User: A phenylalanine sits among leucines and acidic residues on a helix of my target, a SpoIIAA-like protein. How does my minibinder meet that surface?

Target: MKNELKDQEGKVFFTLEYLQDKGIFYAAWFGSYLSVEQVKQGALLFLDEIASHSTSKLMNDNRQLEGVWDEANEWLATEWMPAVIVRGLKKFAHIYSPDLYARLSAEFMQDNSQQFPEGFDLRLFDNQEDAEKWLLSED

Starting binder: GERPLTPSERALLQRHAAKLEEYLAYTEEQLKTAGGGEREPLEMDARYLRRRLREIRARFRSS

Predicted structure:
Amino acid sequence: MKNELKDQEGKVFFTLEYLQDKGIFYAAWFGSYLSVEQVKQGALLFLDEIASHSTSKLMNDNRQLEGVWDEANEWLATEWMPAVIVRGLKKFAHIYSPDLYARLSAEFMQDNSQQFPEGFDLRLFDNQEDAEKWLLSED
Amino acid sequence: GERPLTPSERALLQRHAAKLEEYLAYTEEQLKTAGGGEREPLEMDARYLRRRLREIRARFRSS
Repeated sequence: MKNELKDQEGKVFFTLEYLQDKGIFYAAWFGSYLSVEQVKQGALLFLDEIASHSTSKLMNDNRQLEGVWDEANEWLATEWMPAVIVRGLKKFAHIYSPDLYARLSAEFMQDNSQQFPEGFDLRLFDNQEDAEKWLLSED
Repeated sequence: GERPLTPSERALLQRHAAKLEEYLAYTEEQLKTAGGGEREPLEMDARYLRRRLREIRARFRSS
């Protein structure tokens, strides 16, 4: 099942799909300079969906996203990460944007995740193939 | 109020500040030659980078 979130103009900014054959959630972000509220909407949709699936793996794809979104990182670190850890997320593969400032935001998110030493493992990748290989590995 | 930073929180914010300084220097260099529609996104980025640096530096002074 694929879920889409749209802005007020009807433009999709987030999709979430469960890849049943691989046991991986696939999230993708689109657009430029997403607001904190838009980031929260997508993150909360995943938080709701993981509760009803037996998977611990997320592939998050920012390749179609531009612009800084770091303003959302405080909420992600203080509210979302603790919640998603309780719900069993173990591996988070982030495919980063070619946009420098969107990538900076992801690097800060990865750094923040290190504050949960018994939590999930968030790694950055520049391509989907390596991200998937890591998600499906035993390490 | 703000609570004291732990050593690992301080180290993380130091890494973030260093990265922000690097990106700000890059952005300011780009602005020297940017024109037209290219200027506004770079100005937004520079404002963000300066704001975040001020916030981190203030956090260090208060802890």

Model: That is target F108, and binder H16, K19 and L20 gather around it from helix 1. The same helix reaches target D111 at one end and L100 and Y101 at the other, while helix 2 meets target Y33, V68 and D70. All structures and outcomes here come from computation, with nothing measured in a laboratory. Each variant is compared with the parent sequence, meaning the best design so far.

User: What does H16S do in helix 1?

Model: It ranks far worse. Binder H16 lies against target F108 and hydrogen-bonds to D111, and serine is probably too short to do both. The variant has no reliable modelled placement, so its contacts are unknown.

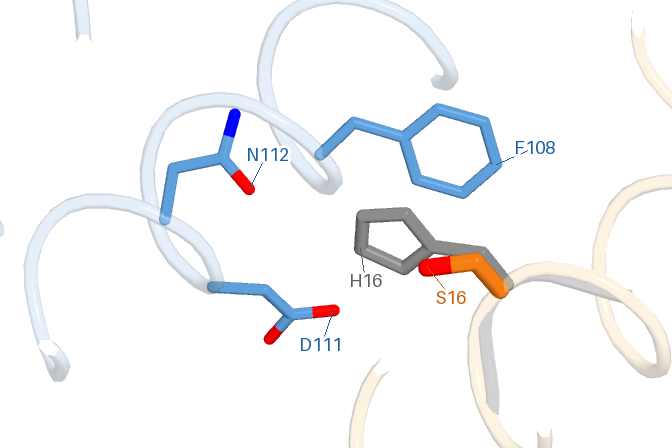
H16S is overlaid on the parent's pose near target F108, D111 and N112, with the old side chain gray, the new one orange and target residues blue. Throughout, dashed lines are the polar contacts of just the one model drawn; a bond that most other predictions lack is treated as absent in the text.

User: And R52S, in helix 2?

Model: Predicted binding is much weaker. Binder R52 forms a salt bridge with target D70, which a short, neutral serine cannot replace. That loss is a plausible cause, though the variant cannot be placed with confidence.

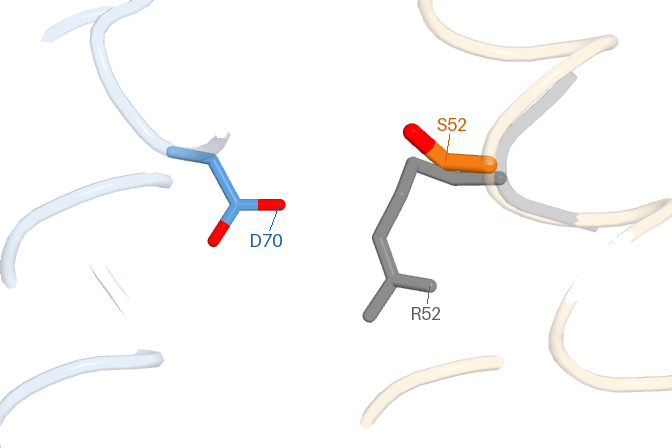
R52S is overlaid on the parent's pose beside target D70.

User: How does D45I fare?

Model: It ranks worse. Isoleucine touches target Y33 and Y101 but cannot make the aspartate's hydrogen bond to Y33. A salt bridge appears between binder R51 and target E71, apparently too little to compensate.

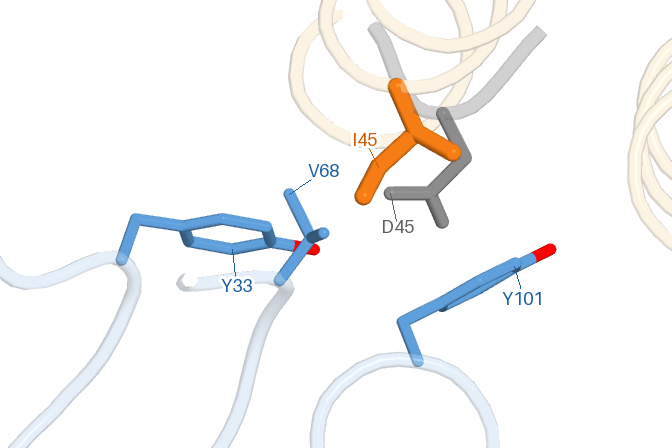
D45I is shown with target Y33, V68 and Y101.

User: What about E9L together with Y48E?

Model: The pair ranks far worse, with no dependable model of the complex. Binder E9 has no consistent target contact, whereas Y48 rests on target V68 and hydrogen-bonds to D70. Replacing that ring with a negative charge near D70 is the likelier problem, but the edits are not tested separately.

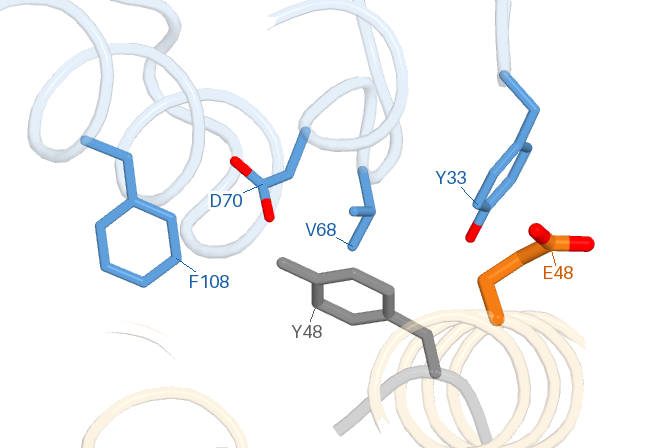
Y48E is shown with target Y33, V68, D70 and F108.

User: What happens with R15H?

Model: The ranking is about the same. Binder R15 only grazes target D111, and histidine makes a hydrogen bond to it. That bond brings no clear benefit, so the starting design remains the parent sequence.

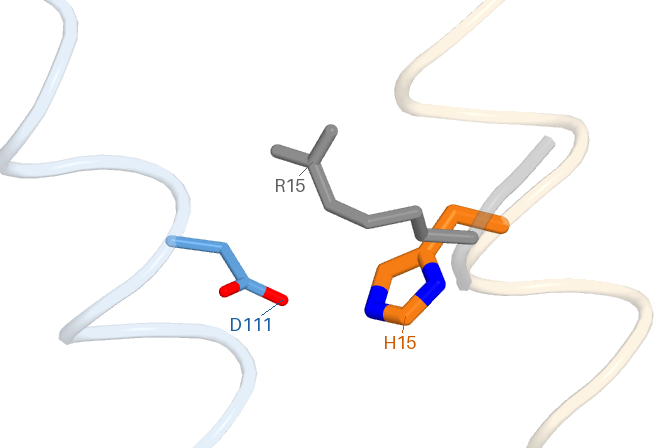
R15H appears beside target D111.

User: And L12R?

Model: Predicted binding is much stronger, and this variant becomes the parent sequence. Both side chains lie against target D111, and binder R51 gains a salt bridge with target E71. A positive side chain probably suits the acidic neighborhood better than leucine, although the contacts do not fully explain so large a gain.

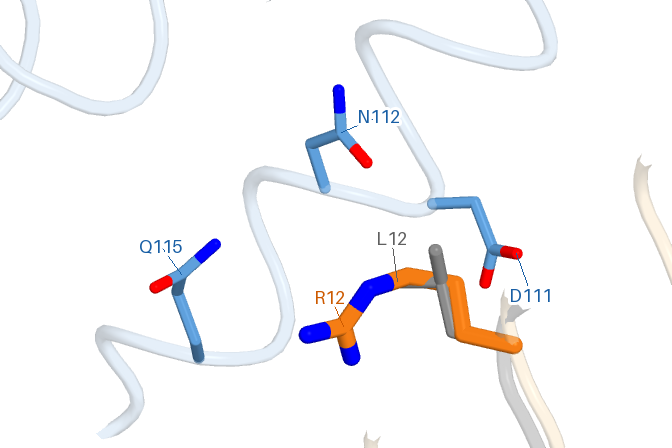
L12R is shown with target D111, N112 and Q115.

User: How does H16R compare with that parent sequence?

Model: It ranks worse. Arginine stays against target F108, forms a salt bridge with D111 in place of the hydrogen bond, and hydrogen-bonds to N112. These favorable-looking contacts do not explain the decline, though holding a long, flexible side chain still may carry a cost.

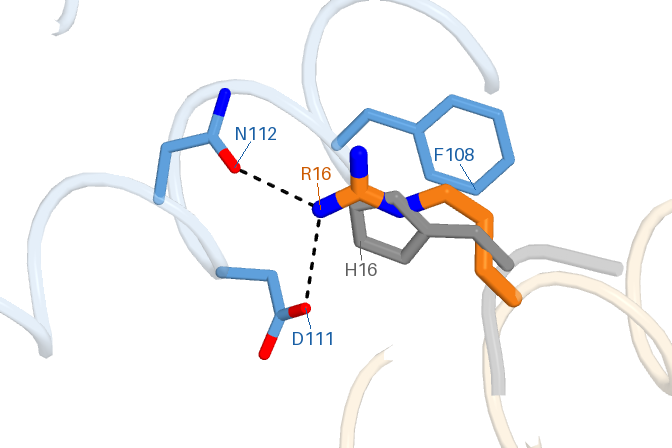
H16R is shown with target F108, D111 and N112.

User: And H16E at the same position?

Model: Here predicted binding is much weaker. Glutamate still touches target F108, but puts a negative charge beside D111, where histidine makes a hydrogen bond. Binder L49 gains contact with target Y101, while the salt bridges from binder R15 to target D111 and binder R51 to target E71 disappear. Charge repulsion is the likely cause.

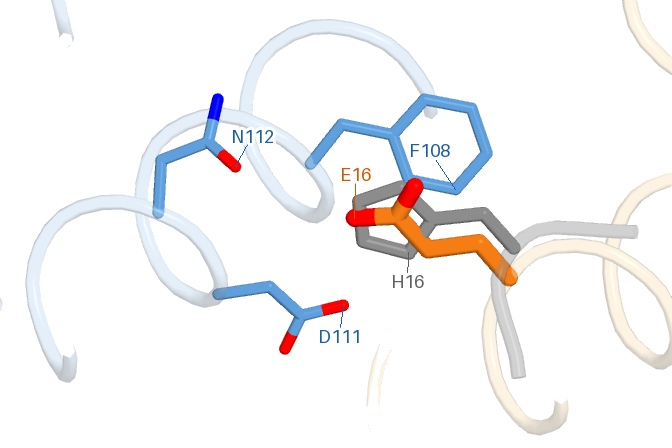
H16E appears among target F108, D111 and N112.

User: What does L20Y do?

Model: The variant ranks worse. Binder L20 rests on target F108; tyrosine keeps that contact, reaches L104 and hydrogen-bonds to D70. Binder Y48 also gains a hydrogen bond to the backbone of target E71. The added contacts leave the result unexplained, though the larger ring may crowd the interface.

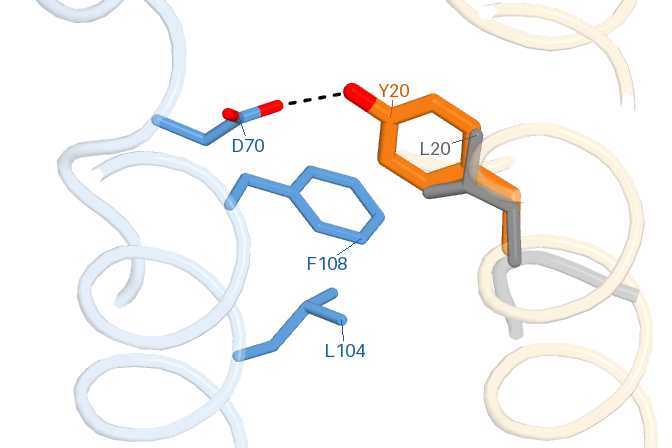
L20Y is shown with target D70, L104 and F108.

User: What about Y48A?

Model: Predicted binding is weaker. Alanine touches target Y33 and V68 but gives up the tyrosine's packing and hydrogen bond with D70. Binder R12, L49 and R52 gain contact with target Q115, Y101 and D70 respectively, while binder Y26 leaves target L100. These shifts apparently cannot replace the ring and its hydroxyl.

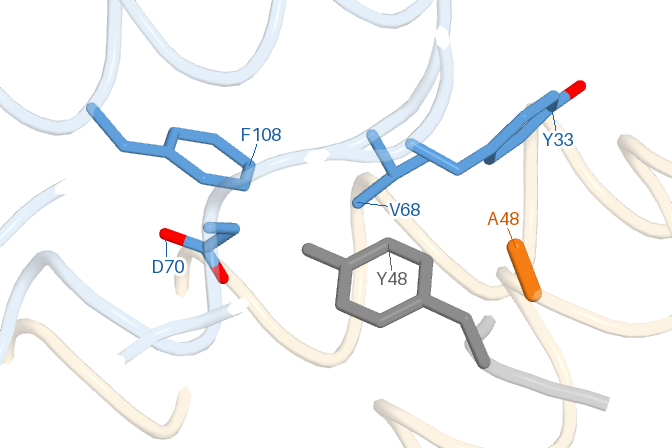
Y48A is shown with target Y33, V68, D70 and F108.

User: How does L42I turn out?

Model: It ranks worse. Binder L42 just brushes target Y101, and isoleucine has no lasting contact with the target. So small a difference explains little, but isoleucine branches close to the backbone and may suit this helix less well.

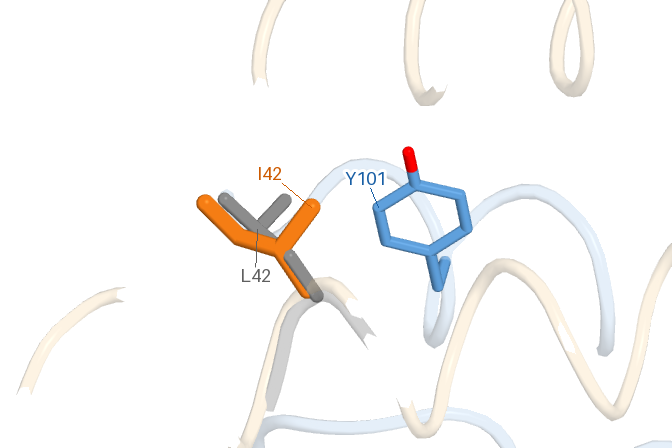
L42I appears beside target Y101.

User: And its neighbor, with P41I?

Model: Predicted binding is essentially unchanged. Binder P41 sits against target Y33, which isoleucine only skims. Exchanging proline for this larger hydrophobic side chain seems to offer nothing, and the edit is not kept.

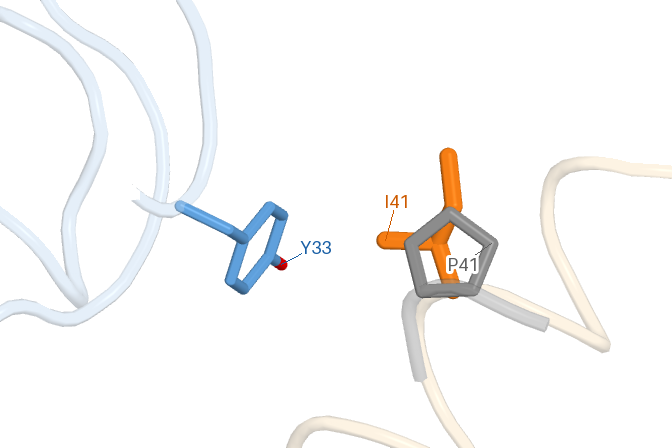
P41I appears beside target Y33.

User: What does P41K do?

Model: This one ranks better, so P41K joins L12R in the parent sequence. Where proline touches target Y33, lysine reaches E66 and forms a salt bridge with D99. A polar side chain may fit this acidic edge better than proline or isoleucine does.

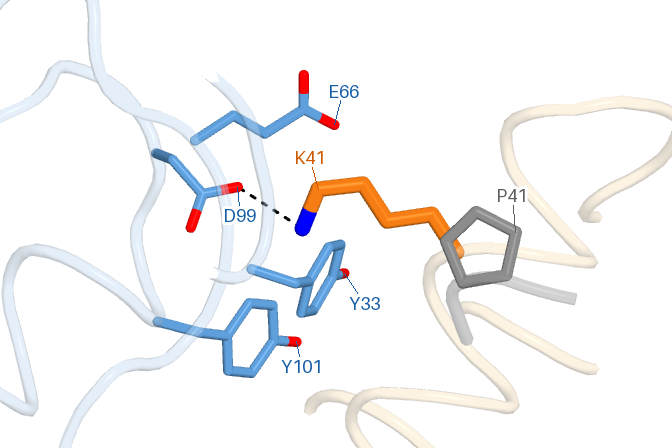
P41K is shown with target Y33, E66, D99 and Y101.

User: What about R15K with T27I?

Model: Together they rank worse. Lysine preserves the salt bridge that binder R15 now makes with target D111, but isoleucine loses the hydrogen bond from binder T27 to target Y101. Binder K19 and Y26 slip off target L104 and L100, binder Y48 loses its hydrogen bond to target D70, and binder D45 approaches the like charge of target D99. New packing by binder Y48 and L49 apparently falls short. T27I looks the more disruptive edit, though this pair cannot establish that.

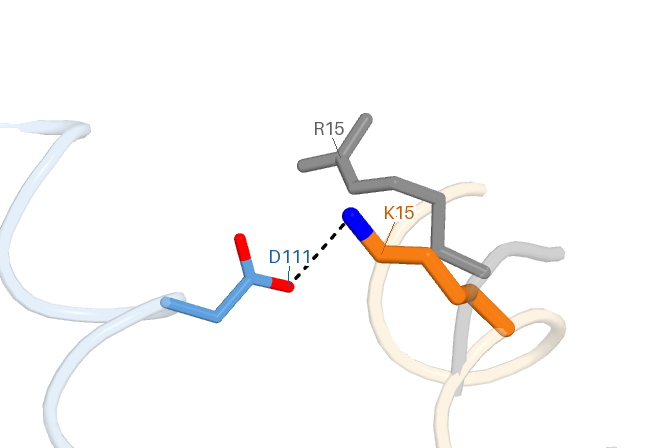
R15K appears beside target D111.

User: How does H16Q fare?

Model: It ranks about level, and the parent sequence keeps histidine. Glutamine retains the contact with target F108 and the hydrogen bond to D111, and also bonds to N112. A medium-sized hydrogen-bond donor seems sufficient here, with or without a ring.

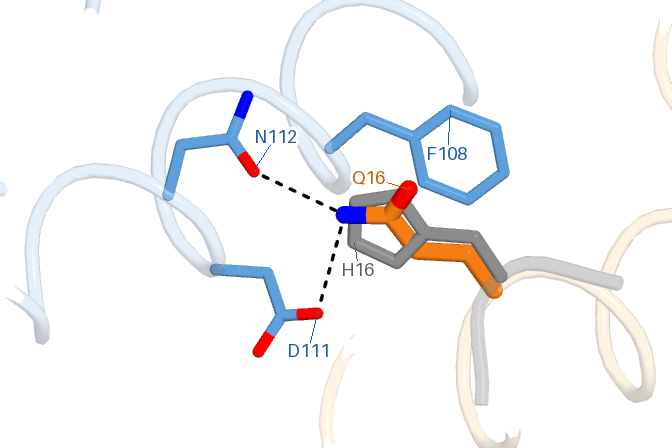
H16Q is shown with target F108, D111 and N112.

User: And H16Y combined with T27F?

Model: Predicted binding is far weaker, and the binder's placement is uncertain. In the parent sequence, H16 and T27 hydrogen-bond to target D111 and Y101 respectively. Bulky rings could disrupt either site, so neither edit can be singled out.

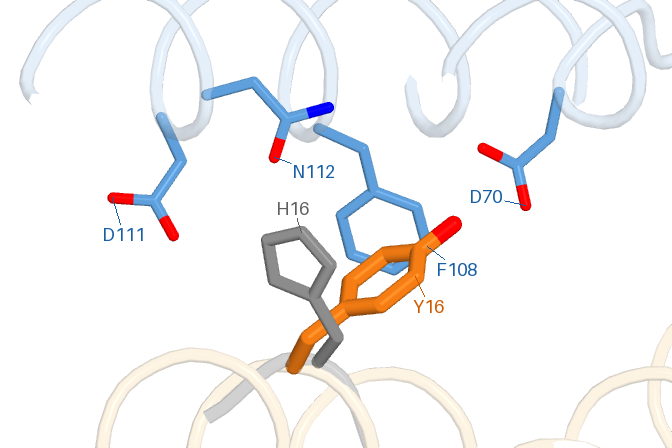
H16Y is overlaid on the parent's pose near target D70, F108, D111 and N112.

User: What happens with L20S and Y23I?

Model: Predicted binding is stronger, and both edits enter the parent sequence. Serine keeps only a trace of the leucine's contact with target F108, while isoleucine covers L100, Y101 and L104 as tyrosine does. Binder H16 and T27 gain packing against target D111 and Y101, and binder K41 gains a backbone hydrogen bond to target Y33. Smaller side chains may let the helices settle more snugly, but the credit belongs to the pair.

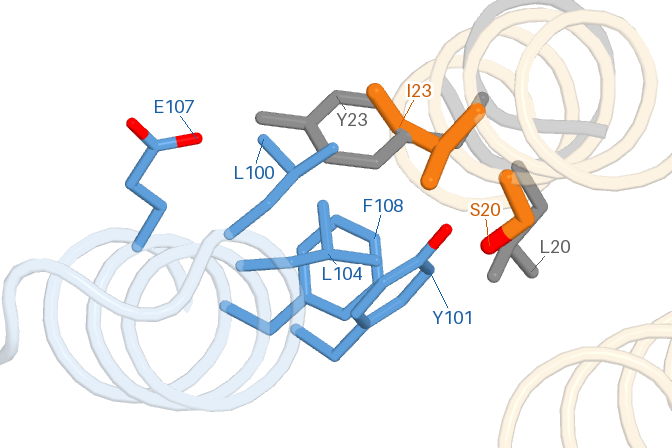
Y23I and L20S are shown with target L100, Y101, L104, E107 and F108.

User: What about K41N?

Model: The ranking hardly moves, so lysine stays. Asparagine keeps the packing and backbone hydrogen bond with target Y33 but loses the salt bridge to D99. That suggests the charge is dispensable in this parent sequence.

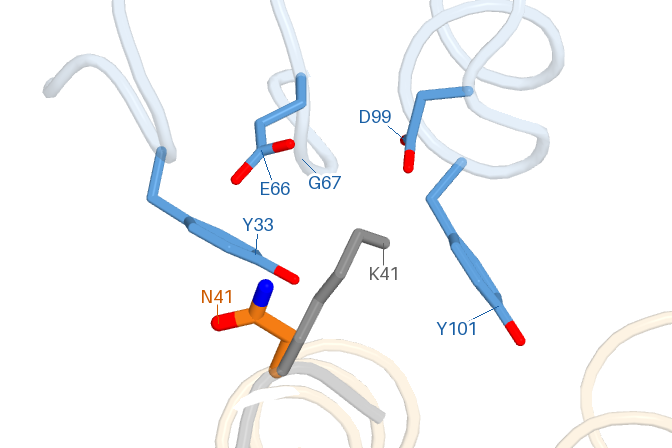
K41N is shown with target Y33, E66, G67, D99 and Y101.

User: And T27I alone?

Model: It ranks far worse. Isoleucine still touches target Y101 but lacks the hydroxyl that hydrogen-bonds to it, and binder I23 and Y26 both lose target L100. Binder R12 shifts from target N112 to Q115, while binder Y48 and L49 pick up target Y33 and V68. The threonine's bond probably helps seat this end of helix 1, consistent with the other variants that replace it.

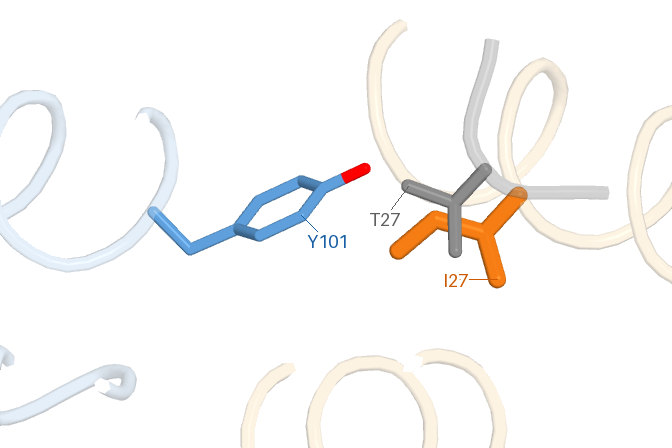
T27I appears beside target Y101.

User: Which design ranks best overall?

Model: The one carrying L12R, L20S, Y23I and P41K. It ranks far better than the start, and its interface is predicted with confidence.

Final binder: GERPLTPSERARLQRHAAKSEEILAYTEEQLKTAGGGEREKLEMDARYLRRRLREIRARFRSS

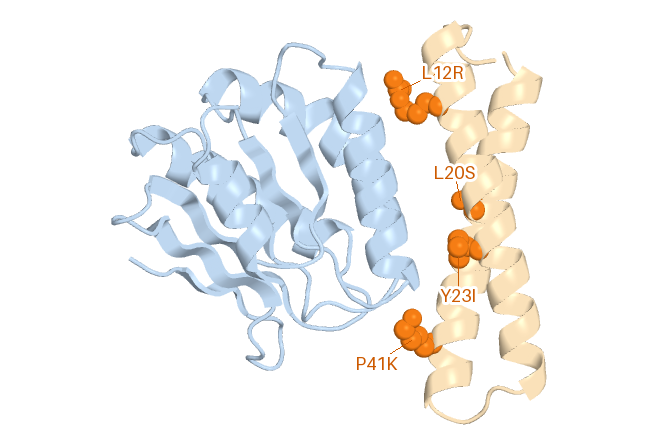
The whole final complex shows the target in pale blue and the binder in pale orange, with side chains that differ from the start as orange spheres.

User: What does this target want from a binder?

Model: The predictions favor modest hydrophobic packing framed by hydrogen bonds and positive charges. Near target D111, they prefer arginine to leucine at binder position 12, and a medium-sized donor, histidine or glutamine, at 16, which also covers target F108. Serine at binder position 20 paired with isoleucine at 23 suits the surface from target L100 to F108, and threonine at binder position 27 supplies the hydrogen bond to target Y101.

On helix 2, they favor lysine or asparagine at 41, leucine at 42, aspartate at 45 for target Y33, and tyrosine at 48 for target V68 and D70. Binder R52 matters in the starting design, although its salt bridge is not among the final contacts, where binder R51 pairs with target E71.

They disfavor negative charge beside target D111, a very short or very long side chain at binder position 16, tyrosine at 20, and hydrophobic replacements for the hydrogen-bonding residues at 27, 45 and 48.